# The interface between a nanobody and an SprT-like domain

## The starting complex

The target was the SprT-like domain-containing protein from Sphingobacteriales, and the binder was a nanobody, a single antibody domain that typically contacts its partner through three loops, CDR1 to CDR3. No binding was measured here: every structure and every effect described below is a computed prediction. Residues were numbered sequentially along each chain, not by an antibody scheme.

Target sequence: MRKQPAKMVKPANPKMDKTLKQKYKEDFAALTTLVNSFDPCGLIGSGAPPDEYDCLTHKLLSAVYNKKTLQELKDLVLHELTHHFAVLPDTATLEEPVKSRFYNNLNNLLAALENKFY

Starting nanobody sequence: EVQLVESGGGLVQAGGSLRLFCAASGFTGSNYAMAWLRQAPGKRREWVALIRSSGRTRYADSVKDRFTISRDNAKNTVSLQMNSLKPEDTAIYFCARPELLGEWLWGQGTQVTVSS

Backbone model:
């Protein structure tokens, strides 16, 4: 009795792949709106193209799909602002009122992410 | 003590080239994203180009393939090479350091005038 090969790859179901691609596109667009509203570097407000935060948006969406906690999402945002965008110095040195405004805006982003995706 | 000073502006004929410079003092510019913006008479300030601390660059569609932002770490400067200039590029050009919440550090600007 011959068993089927365990590694036989079926072609993806075109309807399922199309549905998954549409879901991703819709989620990415929604998250782009949230991240651009957050606008932590003032780039969107200064007239930069709306895709300037796409790297952050992609990473956040991946983290959401991998069921990361809100604290892990917060840490991801802080890491990207410190290392990728280079606009966030050591957070221990932020002074008021910038510190409170920044964290209020970050908390609003995290609440919106929870409402939309969790 | 933290300061950005632009230079290199001037009058140039359409089709010509110009190179702008931005000297940073009081901080190490290579540790920050740096940007060029411009403001034409009667218009709002418009984003032109960005160079990230990684060296990655981005450009407005209106200047893509004509302008090049670059960094000279030894001189602590950022520059904007502007080729194939058009009358529509006439503006005051500003160097800026993006900061949290849009609290950007700005230079005083340099005038670029492109005659037809």
């Amino acid at each position: 009795m011959r068993k089927q090969p365990a590694k036989m790859v079926k072609p993806a179901n075109p309807k399922m792949d199309k549905t998954l691609k549409q879901k991703y596109k819709e989620d990415f667009a929604a998250l782009t709106t949230l991240v651009n509203s957050f606008d932590p570097c003032g780039l969107i407000g200064s007239g930069a193209p709306p895709d300037e935060y796409d790297c952050l948006t992609h990473k956040l969406l991946s983290a959401v799909y991998n069921k990361k906690t809100l604290q892990e999402l917060k840490d991801l945002v802080l890491h990207e602002l410190t290392h990728h965008f280079a606009v966030l110095p050591d957070t221990a040195t932020l002074e008021e009122p910038v510190k409170s405004r920044f964290y209020n805006n970050l908390n609003n982003l995290l609440a919106a992410l929870e409402n939309k995706f969790y | 003590e933290v300061q950005l000073v632009e230079s290199g502006g001037g009058l140039v004929q359409a089709g010509g080239s110009l190179r702008l410079f931005c000297a940073a003092s009081g901080f190490t510019g290579s540790n920050y994203a740096m940007a060029w913006l411009r403001q034409a008479p009667g218009k709002r300030r418009e984003w032109v180009a960005l160079i990230r601390s990684s060296g990655r660059t981005r450009y407005a569609d209106s200047v893509k393939d004509r302008f090049t932002i670059s960094r000279d770490n030894a001189k602590n400067t950022v520059s904007l090479q502007m080729n194939s200039l058009k009358p529509e590029d006439t503006a005051i050009y500003f160097c800026a350091r993006p900061e949290l919440l849009g609290e950007w550090l700005w230079g005083q600007g340099t005038q670029v005038t492109v005659s037809s």

In the modelled complex, CDR3 lay along a largely apolar surface of the target. Binder Leu100 sat among target Val87, Leu88, Leu94 and Phe102. Its neighbor Leu101 paired backbone to backbone with target Pro40 and rested on Val98, Arg101 and Phe102. Binder Glu103 formed a salt bridge with target Arg101, and Trp104 hydrogen-bonded to the backbone of target Cys41 while covering Gly42, Leu43 and Ser46.

CDR2 faced a more polar patch. Binder Arg52 and Arg58 both formed salt bridges with target Glu52, Arg58 also engaged Asp51, and Arg52 reached His84 and Phe85. Framework residue Trp47 covered target Gly47, Ala48 and Pro49. CDR1 contributed only marginal contacts. Each variant below was built on the best design to that point, called the template.

## CDR3 and CDR2 against the helical face

The first mutation was L101P, in CDR3. With L101P, binding was predicted to weaken greatly. In the template, Leu101 combined a backbone pairing with target Pro40 and apolar contact with Val98, Arg101 and Phe102. With proline there, the model no longer gave a trustworthy placement of the nanobody, so no new contacts could be read. Proline's rigid ring constrains the backbone, and a disturbed loop was the likely reason. The starting design remained the template.

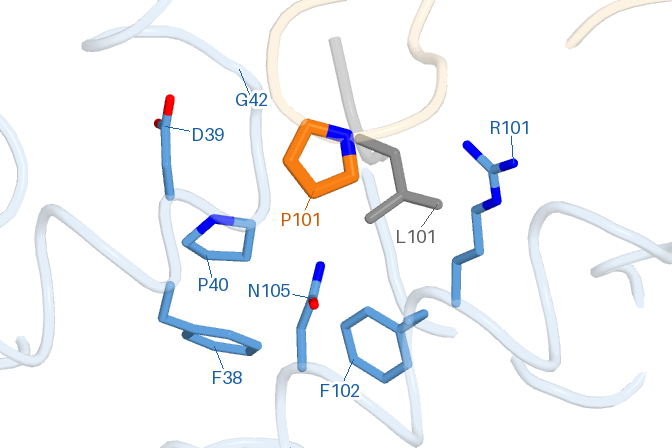
Close-up of L101P with target residues Pro40, Arg101, Phe102 and Asn105 among those drawn; the old side chain is gray, the new one orange and the target's residues blue. Throughout, dashed lines are the polar contacts of just the one model drawn; the text follows the consensus of the predictions, so the two can differ.

The next variant carried R52Y, in CDR2. Following R52Y, the complex with the target was predicted to be more stable. Arg52 had formed a salt bridge and a backbone hydrogen bond with target Glu52, along with contacts to His84 and Phe85. Tyr52 kept a hydrogen bond to Glu52 and its contact with Phe85, but gave up the salt bridge. Tyrosine offers both a polar hydroxyl and an aromatic ring, which probably suited a site where an acid lies beside a phenylalanine. R52Y was carried forward into the template.

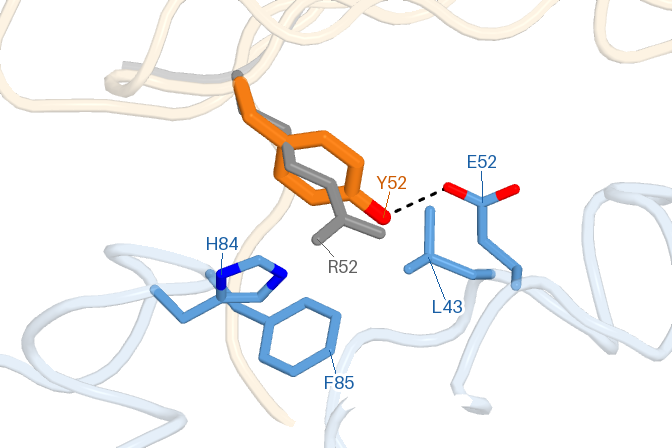
Close-up of R52Y with target residues Leu43, Glu52, His84 and Phe85.

## The outer edges of CDR1 and CDR2

N31F altered a CDR1 residue at the rim of the interface. The N31F variant looked like a much worse binder than the template in the predictions. Asn31 had come only marginally close to target Ala86, yet with phenylalanine the modelled complex lost its definition altogether. The contacts do not explain so large a loss from so peripheral a position; exchanging a polar side chain for a bulky apolar one may have been unfavorable in itself. The template was unchanged.

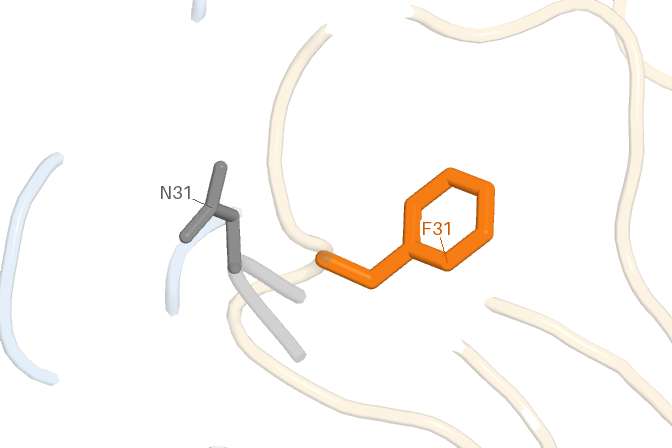
Close-up of N31F, laid onto the earlier design's pose, with no target residue close enough to be drawn.

S53R placed a long, positively charged side chain in CDR2, next to the newly installed Tyr52. Were the binder to take on S53R, the predicted result would be essentially no change in binding. Ser53 had lain at the margin of target His83, His84 and Ala86. Arg53 remained just as marginal, near Thr82, His83 and Ala86. The added length and charge apparently found no firm partner here, and the template kept its serine.

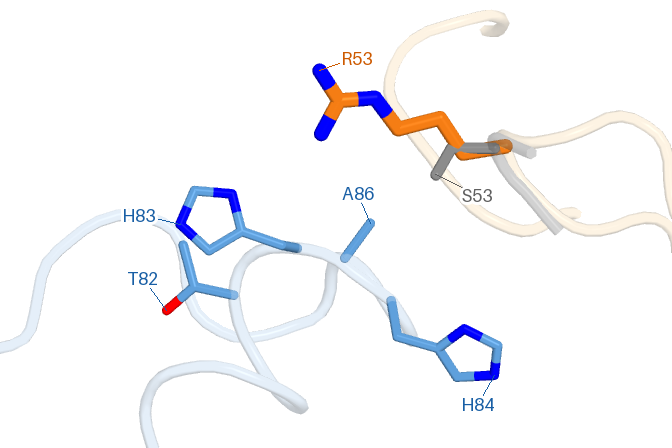
Close-up of S53R with target residues Thr82, His83, His84 and Ala86.

N31H returned to the CDR1 rim with a side chain that is larger than asparagine but still polar. For N31H, the predicted binding outlook was neutral. The histidine, like the asparagine before it, made only slight contact with target Ala86. With so little engaged on either side of the exchange, a flat result was consistent with the model, and Asn31 stayed in the template.

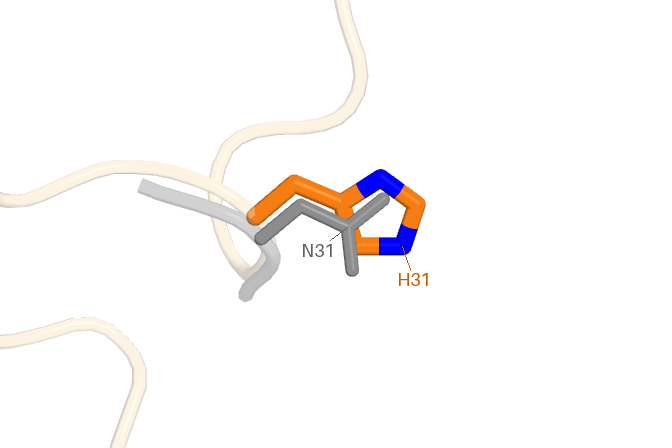
Close-up of N31H, with no target residue close enough to be drawn.

## The start of the CDR3 contact surface

E99R reversed the charge of a CDR3 residue just before the two leucines. Applied to the template, E99R was predicted to be binding-neutral. Glu99 had skirted target Pro40, Cys41 and Val87 without settling firmly on any of them, and Arg99 skirted the same three. Since neither side chain formed a salt bridge, the sign of the charge probably mattered little. Glu99 was retained.

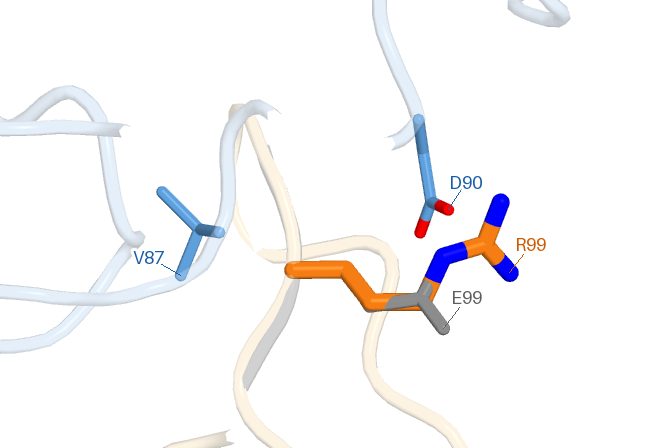
Close-up of E99R with target residues Val87 and Asp90.

L100R put a positive charge at the neighboring position. With L100R, binding was predicted to weaken greatly. Leu100 had been buried against target Val87, Leu88, Leu94 and Phe102, all apolar. Once arginine replaced it, no reliable arrangement of the two proteins emerged. A charged group is costly to bury among such residues, which offers a likely reason. The template kept Leu100.

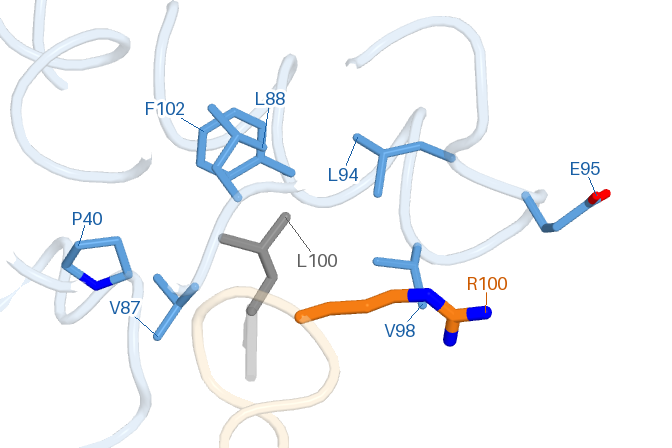
Close-up of L100R, laid onto the earlier design's pose, with target residues including Val87, Leu88, Leu94 and Phe102.

L100F kept the same position apolar but introduced a larger, aromatic side chain. Following L100F, the complex with the target was predicted to be less stable. Phe100 still touched Val87, Leu88, Leu94 and Phe102, the same target residues as leucine had. The recorded difference lay next door, where binder Leu101 lost its contact with target Val98. The bulkier ring may have fitted less comfortably and shifted its neighbor. The mutation was not adopted.

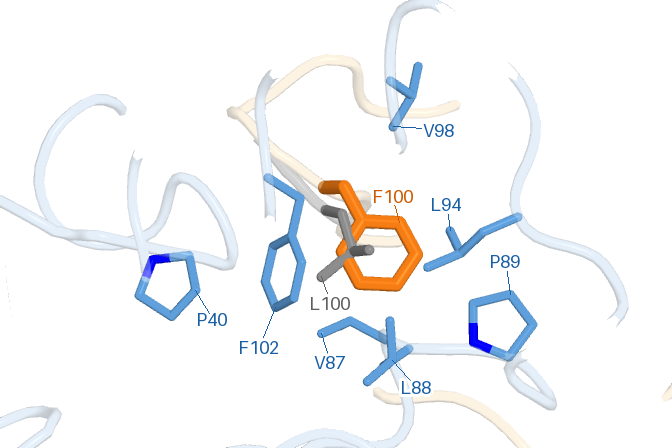
Close-up of L100F with target residues including Val87, Leu88, Leu94, Val98 and Phe102.

L100N replaced the leucine with a polar, uncharged residue. The L100N variant looked like a much worse binder than the template in the predictions. The apolar contacts with Val87, Leu88, Leu94 and Phe102 were those at stake, and with asparagine the model could not place the binder dependably. Asparagine carries a polar amide where the target presents apolar side chains, so the mismatch probably resembled that of arginine, even without a full charge. Leu100 stayed.

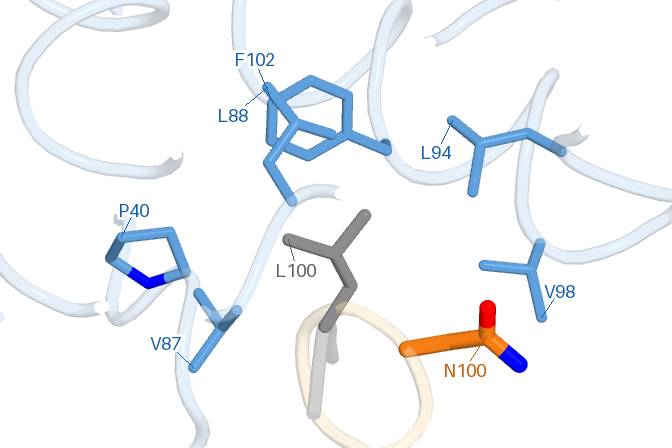
Close-up of L100N, laid onto the earlier design's pose, with target residues including Val87, Leu88, Leu94 and Phe102.

E99L made the preceding residue apolar. Were the binder to take on E99L, the predicted result would be a large loss of binding. Glu99 had made only glancing contact with target Pro40, Cys41 and Val87, and the leucine variant yielded no dependable complex from which to read replacements. So few contacts were at risk that they do not account for the size of the effect. The template was left as it was.

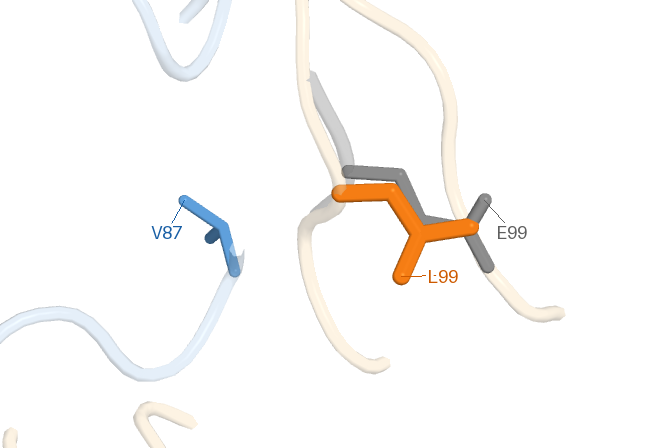
Close-up of E99L with target residue Val87.

E99W tested a large aromatic residue at the same place. For E99W, the predicted binding outlook was negative. Here the pose survived, and Trp99 gained real contact with target Val87 and Pro89, where glutamate had made almost none. The extra contact therefore did not translate into a better predicted complex. Together with E99L, this suggested that an apolar side chain was poorly suited to position 99, although the contacts do not show why.

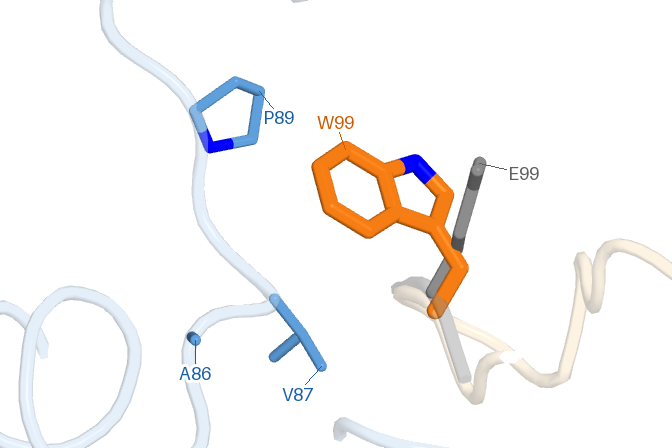
Close-up of E99W with target residues Ala86, Val87 and Pro89.

L101I exchanged one branched apolar residue for another of equal size. Applied to the template, L101I was predicted to be binding-neutral. Ile101 preserved everything leucine had done: the backbone pairing with target Pro40 and the contacts with Val98, Arg101 and Phe102. Similar size and polarity probably explained the equivalence. Leu101 remained in the template.

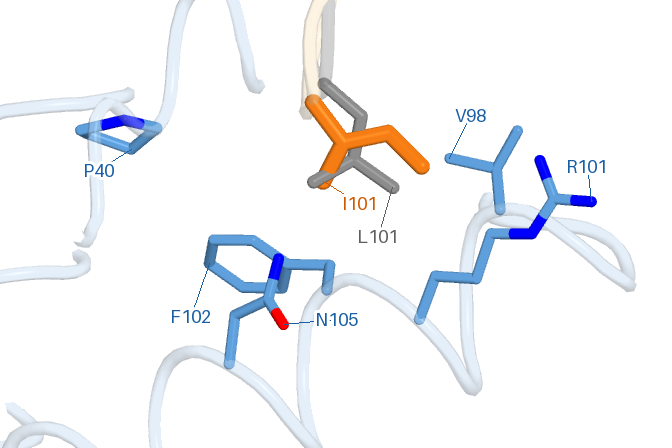
Close-up of L101I with target residues Pro40, Val98, Arg101, Phe102 and Asn105.

## CDR1 and the far end of CDR3

N31S shortened the polar residue at the CDR1 rim. With N31S, binding was predicted to hold steady. Serine, like asparagine, only grazed target Ala86. Asparagine, histidine and serine thus behaved alike, which fitted a position where a polar side chain was tolerated but contributed little. No change was made to the template.

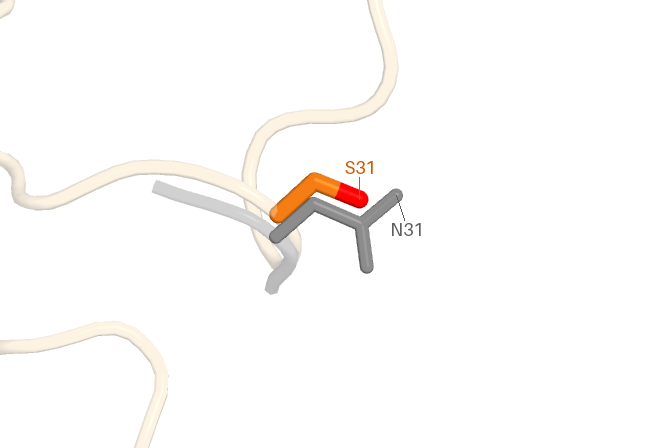
Close-up of N31S, with no target residue close enough to be drawn.

W104T removed the large aromatic residue near the end of CDR3. Following W104T, the complex with the target was predicted to be far less stable. Trp104 had joined a hydrogen bond to the backbone of target Cys41 with broad contact on Leu43 and Ser46. With threonine, the modelled interface was no longer defined. Threonine can still hydrogen-bond but is much smaller, so the lost aromatic surface was the likelier cause. Trp104 was retained.

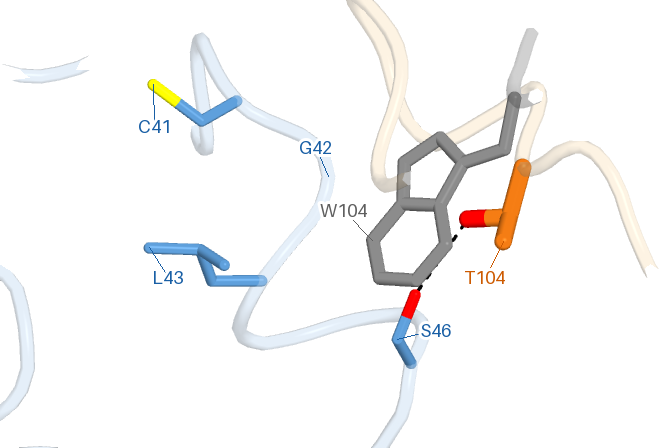
Close-up of W104T with target residues Cys41, Gly42, Leu43 and Ser46.

L101M introduced a longer, unbranched apolar side chain. The L101M variant looked like a better binder than the template in the predictions. Met101 kept the backbone pairing with target Pro40 and its contacts with Arg101 and Phe102, and added contact with Asn105. Its backbone also hydrogen-bonded to Arg101. Contact with Val98 passed to binder Glu103. The greater reach of methionine probably helped it extend to Asn105 while staying apolar. L101M joined R52Y in the template.

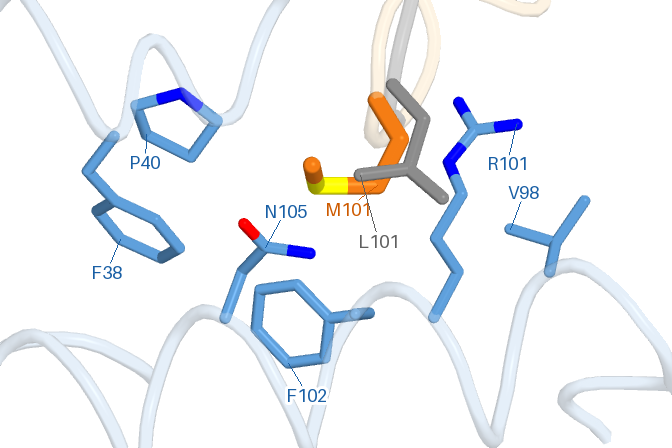
Close-up of L101M with target residues Phe38, Pro40, Val98, Arg101, Phe102 and Asn105.

## The inner side of CDR1

A33L enlarged a small CDR1 residue that faced the target's Phe85. Were the binder to take on A33L, the predicted result would be an improvement in binding. Ala33 had scarcely met target Phe85 and Ala86, whereas Leu33 lay firmly against Leu43 and Phe85. Binder Leu50, in CDR2, also gained contacts with Leu43 and Glu52. A larger apolar side chain probably filled space that alanine had left open beside these apolar target residues. A33L was carried forward.

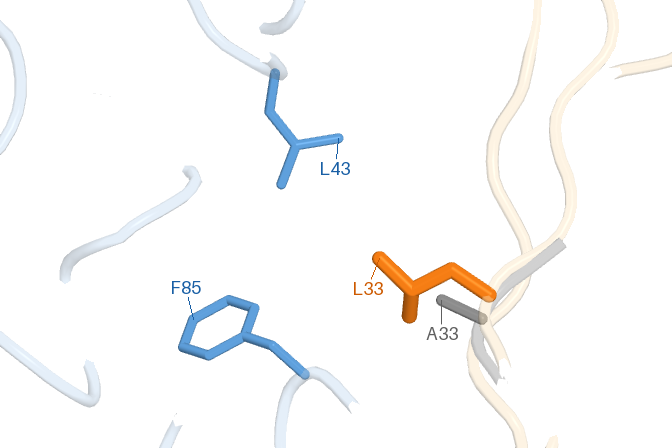
Close-up of A33L with target residues Leu43 and Phe85.

E99Q removed the charge at position 99 while nearly preserving the side chain's size. For E99Q, the predicted binding outlook was neutral. Gln99 stayed at the fringe of target Pro40, Cys41 and Val87, as glutamate had. Like E99R, this indicated that the negative charge was not needed there. The template kept Glu99.

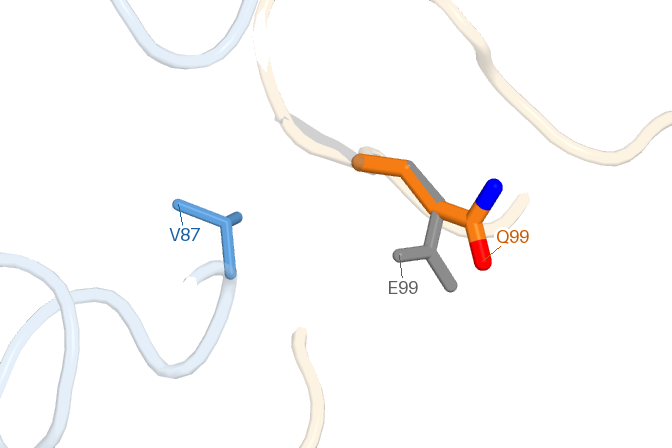
Close-up of E99Q with target residue Val87.

## The best design

The best design combined R52Y, L101M and A33L, and was predicted to bind far better than the starting nanobody. Its modelled interface was well defined. Asn31 now hydrogen-bonded to the backbone of target Thr82, and Trp47 paired through its backbone with Ser46; neither gain can be assigned to a single mutation.

Final nanobody sequence: EVQLVESGGGLVQAGGSLRLFCAASGFTGSNYLMAWLRQAPGKRREWVALIYSSGRTRYADSVKDRFTISRDNAKNTVSLQMNSLKPEDTAIYFCARPELMGEWLWGQGTQVTVSS

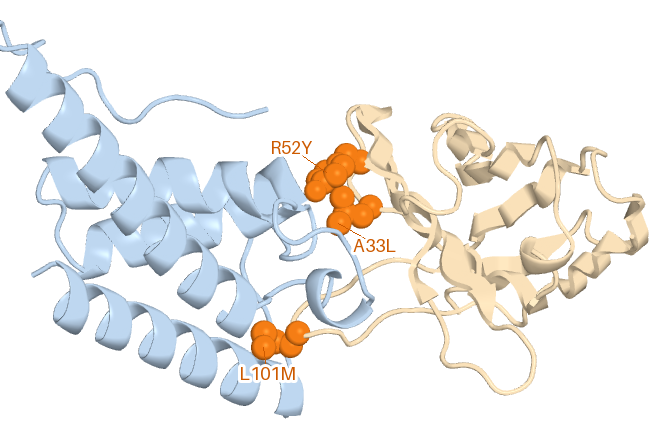
The whole final complex, with the target in pale blue, the binder in pale orange and the side chains that differ from the start as orange spheres.

## What this target wants from a binder

The predictions favored a binder with an apolar center and polar contacts around it. In CDR3, position 100 called for leucine: phenylalanine was worse despite touching the same residues, and arginine and asparagine were much worse. Position 101 favored methionine, accepted leucine or isoleucine equally, and did not tolerate proline. Tryptophan at 104 appeared important, though only threonine was tried in its place.

In CDR1, leucine at position 33 was favored over alanine against target Leu43 and Phe85. In CDR2, tyrosine at 52 was favored over arginine, pairing a hydrogen bond to Glu52 with aromatic contact on Phe85. Binder Arg58 and Glu103 supplied salt bridges to target Asp51 and Glu52 and to Arg101, respectively; they were never varied, so their importance is inferred from contacts alone.

At the margins, the predictions favored restraint. Position 99 accepted glutamate, glutamine or arginine but not leucine or tryptophan, and position 31 accepted asparagine, serine or histidine but not phenylalanine. Position 53 was indifferent between serine and arginine. The tests at 31 and 53 preceded the later mutations, so Asn31, with its new hydrogen bond, may matter more in the final design than they implied. What to avoid, on this evidence, was polarity in the apolar center, proline at 101, and bulky apolar residues at the rim, even where they added contacts.